# Substitutions in a minibinder against bacterial thiamine-phosphate synthase

Target, thiamine-phosphate synthase: MKSFKIYLVASKGEKSESEFLNILEASLKAKIDILQLREKNLSTLEFYKLALKVKTLCEKYNTAFVINDRIDIAMAVNADGVHIGQKDMPLKKARELLGEDKIIGLTINHKSELANIQDATYLGVGAVFATPSKQDCAILGIDGLKEISNLSTLPIVAIGGIDETNLNLLKDCNIQGIAVIRAIMQASDPYMATLNLRSNFDKTFIGK

Starting binder: SDDEARFDRALDDLFDGDPSALPRLAAAARRLREVHGDLISPILRALFQQRGEDPDGWLAAVDAEIERQ

This is the structural model for those sequences.
Amino acid sequence: MKSFKIYLVASKGEKSESEFLNILEASLKAKIDILQLREKNLSTLEFYKLALKVKTLCEKYNTAFVINDRIDIAMAVNADGVHIGQKDMPLKKARELLGEDKIIGLTINHKSELANIQDATYLGVGAVFATPSKQDCAILGIDGLKEISNLSTLPIVAIGGIDETNLNLLKDCNIQGIAVIRAIMQASDPYMATLNLRSNFDKTFIGK
Amino acid sequence: SDDEARFDRALDDLFDGDPSALPRLAAAARRLREVHGDLISPILRALFQQRGEDPDGWLAAVDAEIERQ
């Protein structure tokens, strides 16, 4: 139902808050489909305050907003949902807490993890390519992504090292979107980077 | 900030069953309310609800401990 074609995963990192929010707003103006806020080193209150600001910005552009890992933060700011991994809160419990209407994304790194996915909205499948953003993650490659995407009963968002130079290599994979971090967050022009990714996605997956 | 770190540590200790954690959580929450206003109640409600706890009961317990101090 929801579109996941261009999915931004964003962390503030060393950027100032104003620089961070400006990058997000540029990508939102370029019509990303969904934004995940991902913070690993913020205190609970720091993450909550940032999440409120990012949610307000996403609402301005009518873009779905999810929180990485922290279901409590997602509940506290009334985000549109969460994205969780295999070591986070169990999927069934996350669905109980969030209800039927919230988005729950689930990370899949191996086909064996497909056994119990029915409470998720979509699967994030990766890492497809090597990436500095997730250096300790096993690399699936194109063949691994293809296998998992053909077995899945849920929409697939491919993640890990994807940018405009390699997106076309995924043309034979049964995916509904790509998630990027650096391709937008470190672009000199995040607006144009977003438009280019969408154009390349649409060309690669004609008829999908 | 130091108060945000104390808040997080007191929460962890409370959820680990440390009986001394509630006074520390209340003290941190009071200081954070002084700086940030009413941002703390939604956070605490979500945290207790996530744990399967009665969030209204726990918020009342935190507020009562603040008044005691």

All structures here are computer models, and every effect on binding is predicted from them rather than measured.

## Candidate 1

E4P, E34A and H36Y are predicted to destabilize the complex severely. In the starting binder, E4 hydrogen-bonds to target S43 and forms a salt bridge with target K49, H36 rests on target L45, and E34 has no steady partner. The candidate cannot be placed reliably, so its contacts are unknown. Proline would give up those polar interactions and might disturb helix 1.

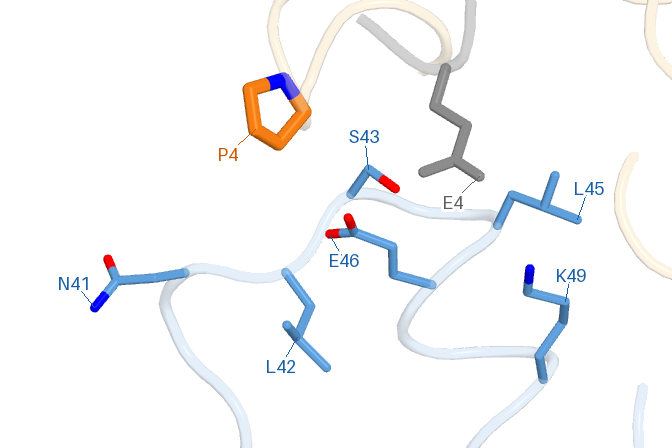
E4P overlaid on the earlier pose near target S43, L45, E46 and K49, with the old side chain gray, the new one orange and target residues blue. Here and below, any dashes link polar atoms that lie close in one sampled model; the discussion ignores those that don't recur across predictions.

## Candidate 2

E4K, P42W and A46K, also made on the starting binder, are predicted to be strongly destabilizing. Binder A46 normally nestles against target D72, M75 and A76, while P42 grazes target Y48 and A76. No credible pose emerges, perhaps because lysine and tryptophan need more room than this face of helix 3 has.

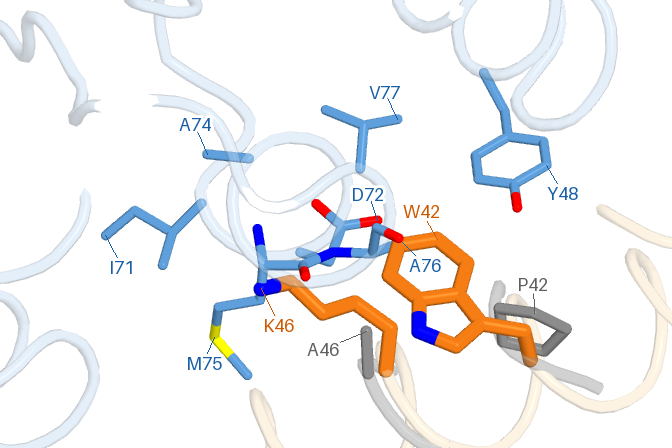
A46K and P42W on the earlier pose, beside target Y48, D72, M75 and A76.

## Candidate 3

E4A with L47V is predicted to stabilize the complex greatly, and this becomes the working design. Alanine only brushes target S43, surrendering the hydrogen bond and salt bridge, but it also removes a negative charge beside target E46. Valine keeps leucine's contact with target D72. Elsewhere, binder L39 gains packing against target L45 as I40 loses it, and binder P42 settles onto target Y48. Relief of repulsion or a closer seating of helix 3 could be responsible; the two substitutions are not tested separately.

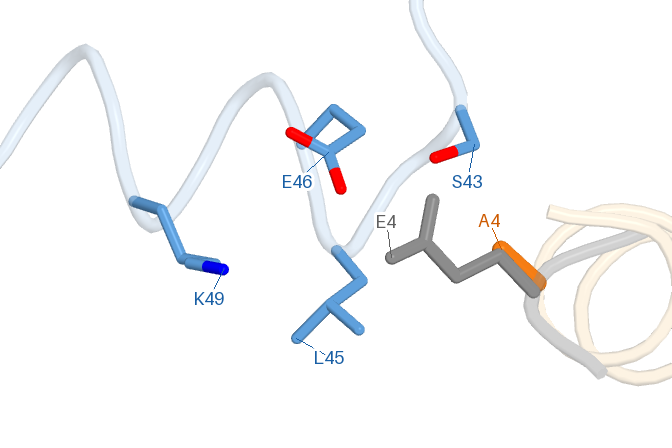
E4A beside target S43, L45, E46 and K49.

## Candidate 4

Adding D8K and Q50S is predicted to destabilize the complex sharply. In the working design, D8 hydrogen-bonds to both the backbone and side chain of target T44, and Q50 to the backbone of target D72. The new pose is uncertain, but lysine cannot accept hydrogen bonds as aspartate does, and serine is probably too short to replace glutamine.

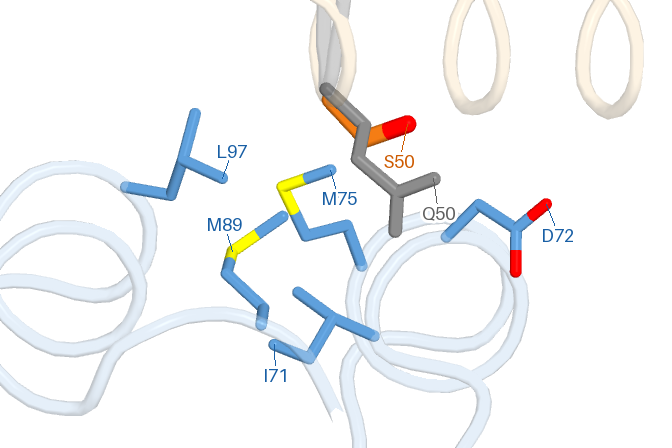
Q50S on the earlier pose, near target D72, M89 and L97.

## Candidate 5

For L32F, A46Y and Q50E, the prediction is a large destabilization. No dependable pose replaces the contacts of binder L32 with target L45, or of binder A46 and Q50 around target D72. Tyrosine may overfill alanine's space, and glutamate would bring a like charge up to that aspartate.

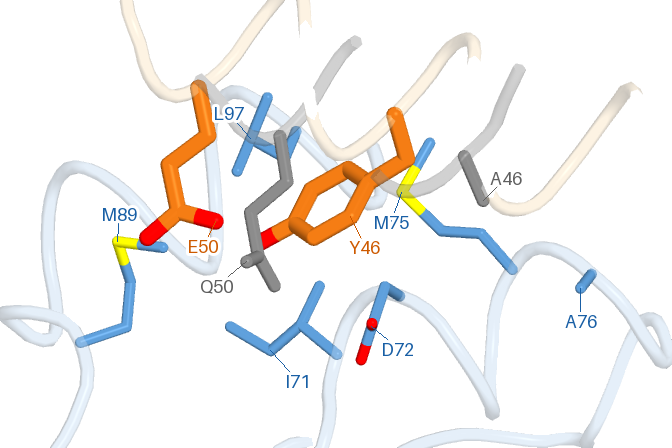
A46Y and Q50E with target D72, M75, A76 and M89.

## Candidate 6

A4I, I40V and I43M together are predicted to destabilize the complex markedly. Binder I43 lies against target L45 and Y48, whereas A4 and I40 make only glancing contact. Trading a branched side chain for flexible methionine might loosen that patch, but without a trustworthy pose the contacts do not explain so large an effect.

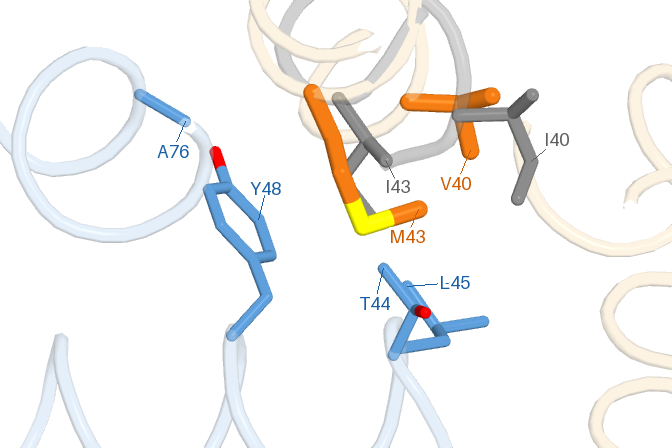
I43M and I40V near target T44, L45 and Y48.

## Candidate 7

P42E, A46R and V47A are predicted to be heavily destabilizing. All three alter helix 3 where it meets the target, at Y48 and around D72, and the binder finds no convincing position. Arginine could in principle pair with target D72, but its bulk may matter more, while alanine at binder position 47 offers less packing surface.

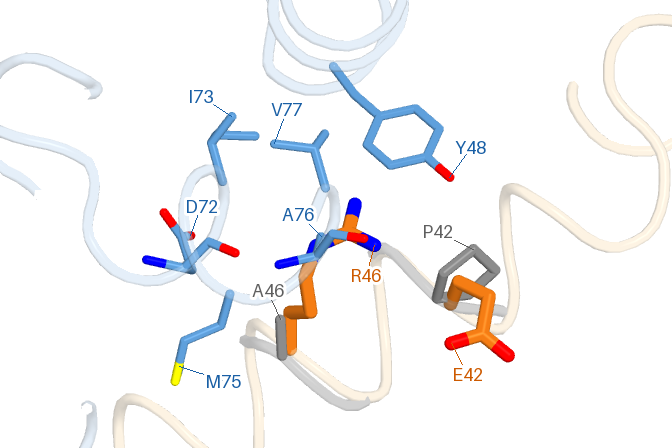
A46R and P42E on the earlier pose, facing target Y48, D72, M75 and A76.

## Candidate 8

A4Y, L39M and Q49E are predicted to destabilize the complex. The tyrosine lies against target L45 and E46 and hydrogen-bonds to target K49, and binder E49 meets target M75. Binder F7, I40 and I43 also gain contacts. However, M39 lacks leucine's contact with target L45, and binder P42 leaves target Y48. Those losses may outweigh the gains, so new contacts alone are a poor guide.

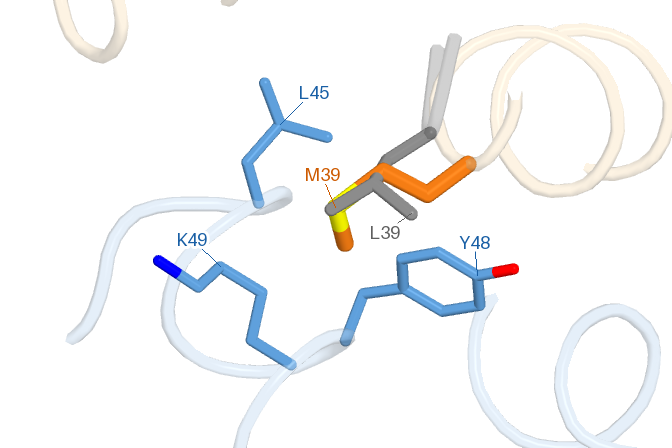
L39M against target L45, Y48 and K49.

## Candidate 9

With D8Q, H36W and V47N, the complex is predicted to be far less stable. The pose is unresolved, leaving several possible causes. Glutamine may miss the hydrogen bonds to target T44, tryptophan may crowd target L45, and asparagine replaces a nonpolar contact with target D72.

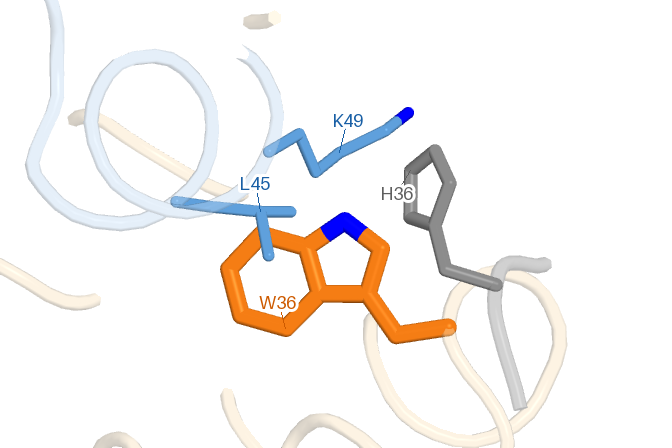
H36W on the earlier pose, next to target L45 and K49.

## Candidate 10

V35E, G57A and V62I are predicted to stabilize the complex, and they join E4A and L47V in the working design. None of these positions touches the target steadily, before or after, though binder Q49 gains packing against target M75. The contacts therefore explain little. The benefit may come through the binder's own fold, since alanine generally supports a helix better than glycine.

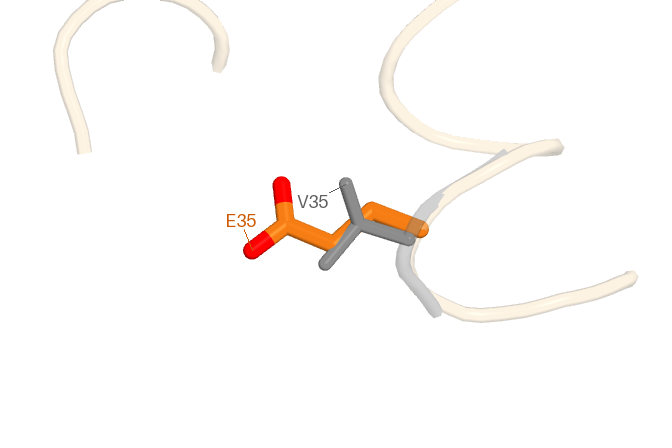
V35E, with no target residue close enough to be drawn.

## Candidate 11

A4L, H36Y and W58Q are predicted to destabilize the complex greatly. In the current working design, A4 and H36 both touch target L45, and the histidine hydrogen-bonds to target K49. The candidate has no well-defined placement. Binder W58 makes no steady target contact, so any harm from replacing it would probably arise within the binder's fold.

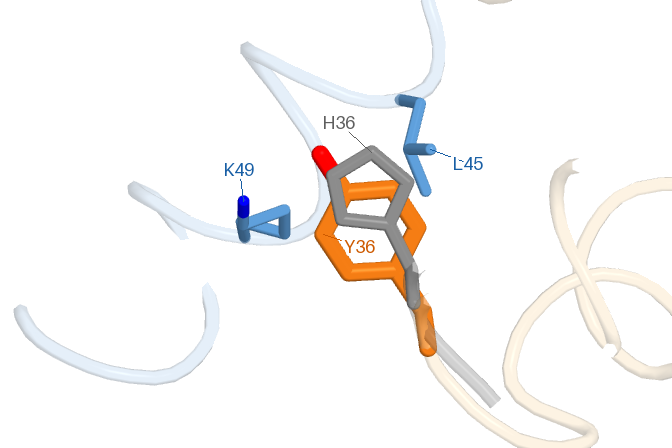
H36Y beside target L45 and K49.

## Candidate 12

A5V, H36Y and S41P are predicted to stabilize the complex, and all three are carried forward. Y36 loses histidine's hydrogen bond but packs against both target L45 and K49; an aromatic ring suits a leucine and the nonpolar stem of a lysine. V5 and P41 have no steady target partners.

Elsewhere, the backbone of binder S1 now hydrogen-bonds to target E46, binder F7 reaches target L45, and binder L39 reaches target L52. Binder P42 and I43 lose their packing against target Y48 and L45, respectively. Tyrosine cannot take sole credit, but its acceptance here suggests that the accompanying substitutions hurt candidates 1 and 11.

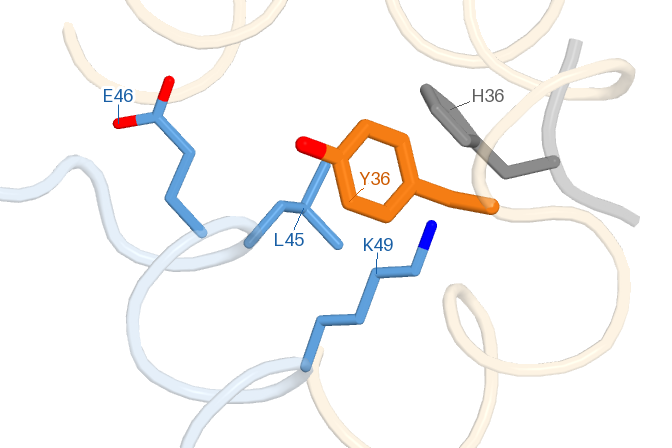
H36Y with target L45, E46 and K49.

## Candidate 13

A strong destabilization is predicted for D8Q, A46H and Q50M. Although no reliable pose is available, methionine cannot reproduce glutamine's hydrogen bond to the backbone of target D72. Histidine may also crowd target M75 and A76, and the bonds from binder D8 to target T44 are at risk.

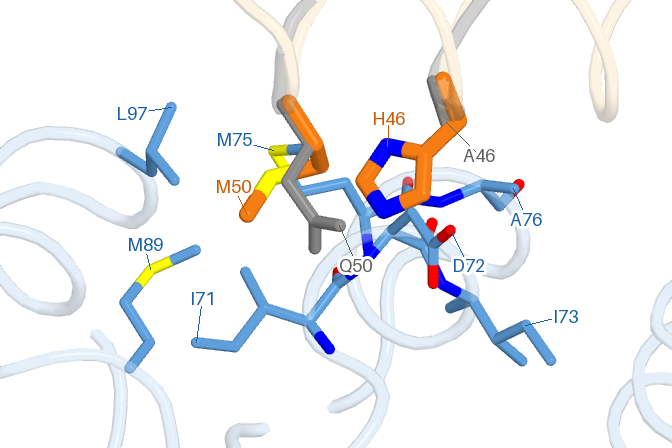
A46H and Q50M on the earlier pose, near target D72, M75, A76 and M89.

## Candidate 14

Pairing D8Q with I40E is predicted to destabilize the complex severely. The binder adopts a different pose in which neither new residue holds a steady contact. D8's hydrogen bonds to target T44 are gone, as is I40's packing against target L45. A charge beside that leucine, a longer side chain at position 8, or both may disfavor the original arrangement.

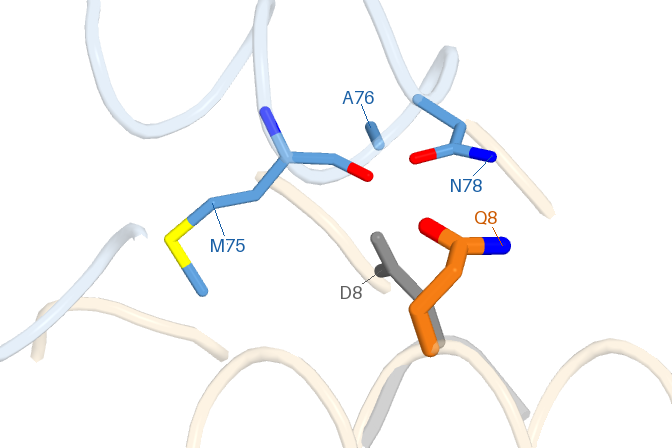
D8Q with the old binder laid onto the new pose, near target M75, A76 and N78.

## Candidate 15

D8F, E35R and L39N are predicted to leave the complex much less stable. The binder cannot be positioned with confidence. Phenylalanine has no side-chain group to hydrogen-bond with target T44, and asparagine is probably a poor replacement for leucine against target Y48, K49 and L52. Binder E35 only skims target K49, where arginine might add repulsion.

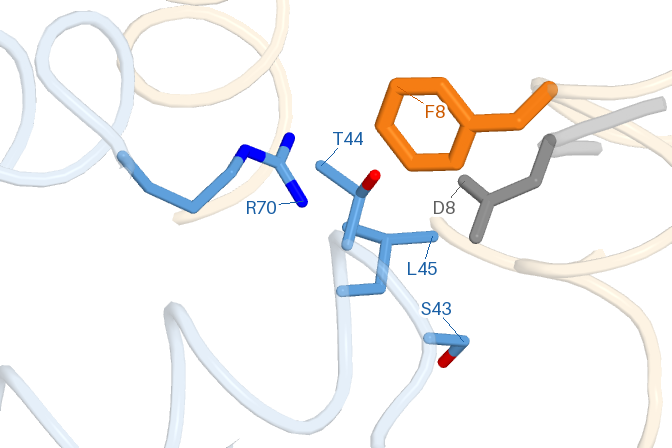
D8F on the earlier pose, beside target S43, T44, L45 and R70.

## The final design and what the target favors

The best design is candidate 12, which carries E4A, A5V, V35E, H36Y, S41P, L47V, G57A and V62I. Its interface is confidently modelled, and its complex is predicted to be far more stable than the starting one.

Final binder: SDDAVRFDRALDDLFDGDPSALPRLAAAARRLREEYGDLIPPILRAVFQQRGEDPDAWLAAIDAEIERQ

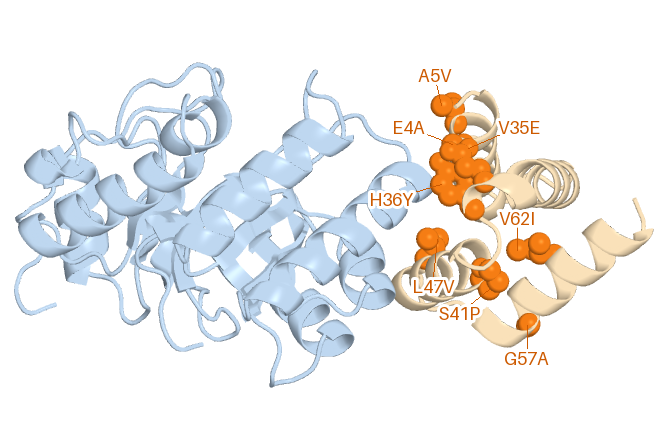
The whole final complex, with the target pale blue, the binder pale orange and side chains that differ from the start as orange spheres.

The predictions favor a nonpolar patch held between two polar anchors. Binder F7, Y36, L39, I40 and I43 supply aromatic and branched side chains to the target surface formed by L45, Y48, K49 and L52. Binder D8 hydrogen-bonds to target T44, and binder Q50 to the backbone of target D72. Small A46 fits against target D72, M75 and A76, with V47 alongside, and the best designs have alanine at binder position 4.

The predictions disfavor candidates that replace either anchor, enlarge binder position 46, or put polar side chains at binder positions 39 and 40. Because every substitution comes with others, these preferences are inferences from combinations.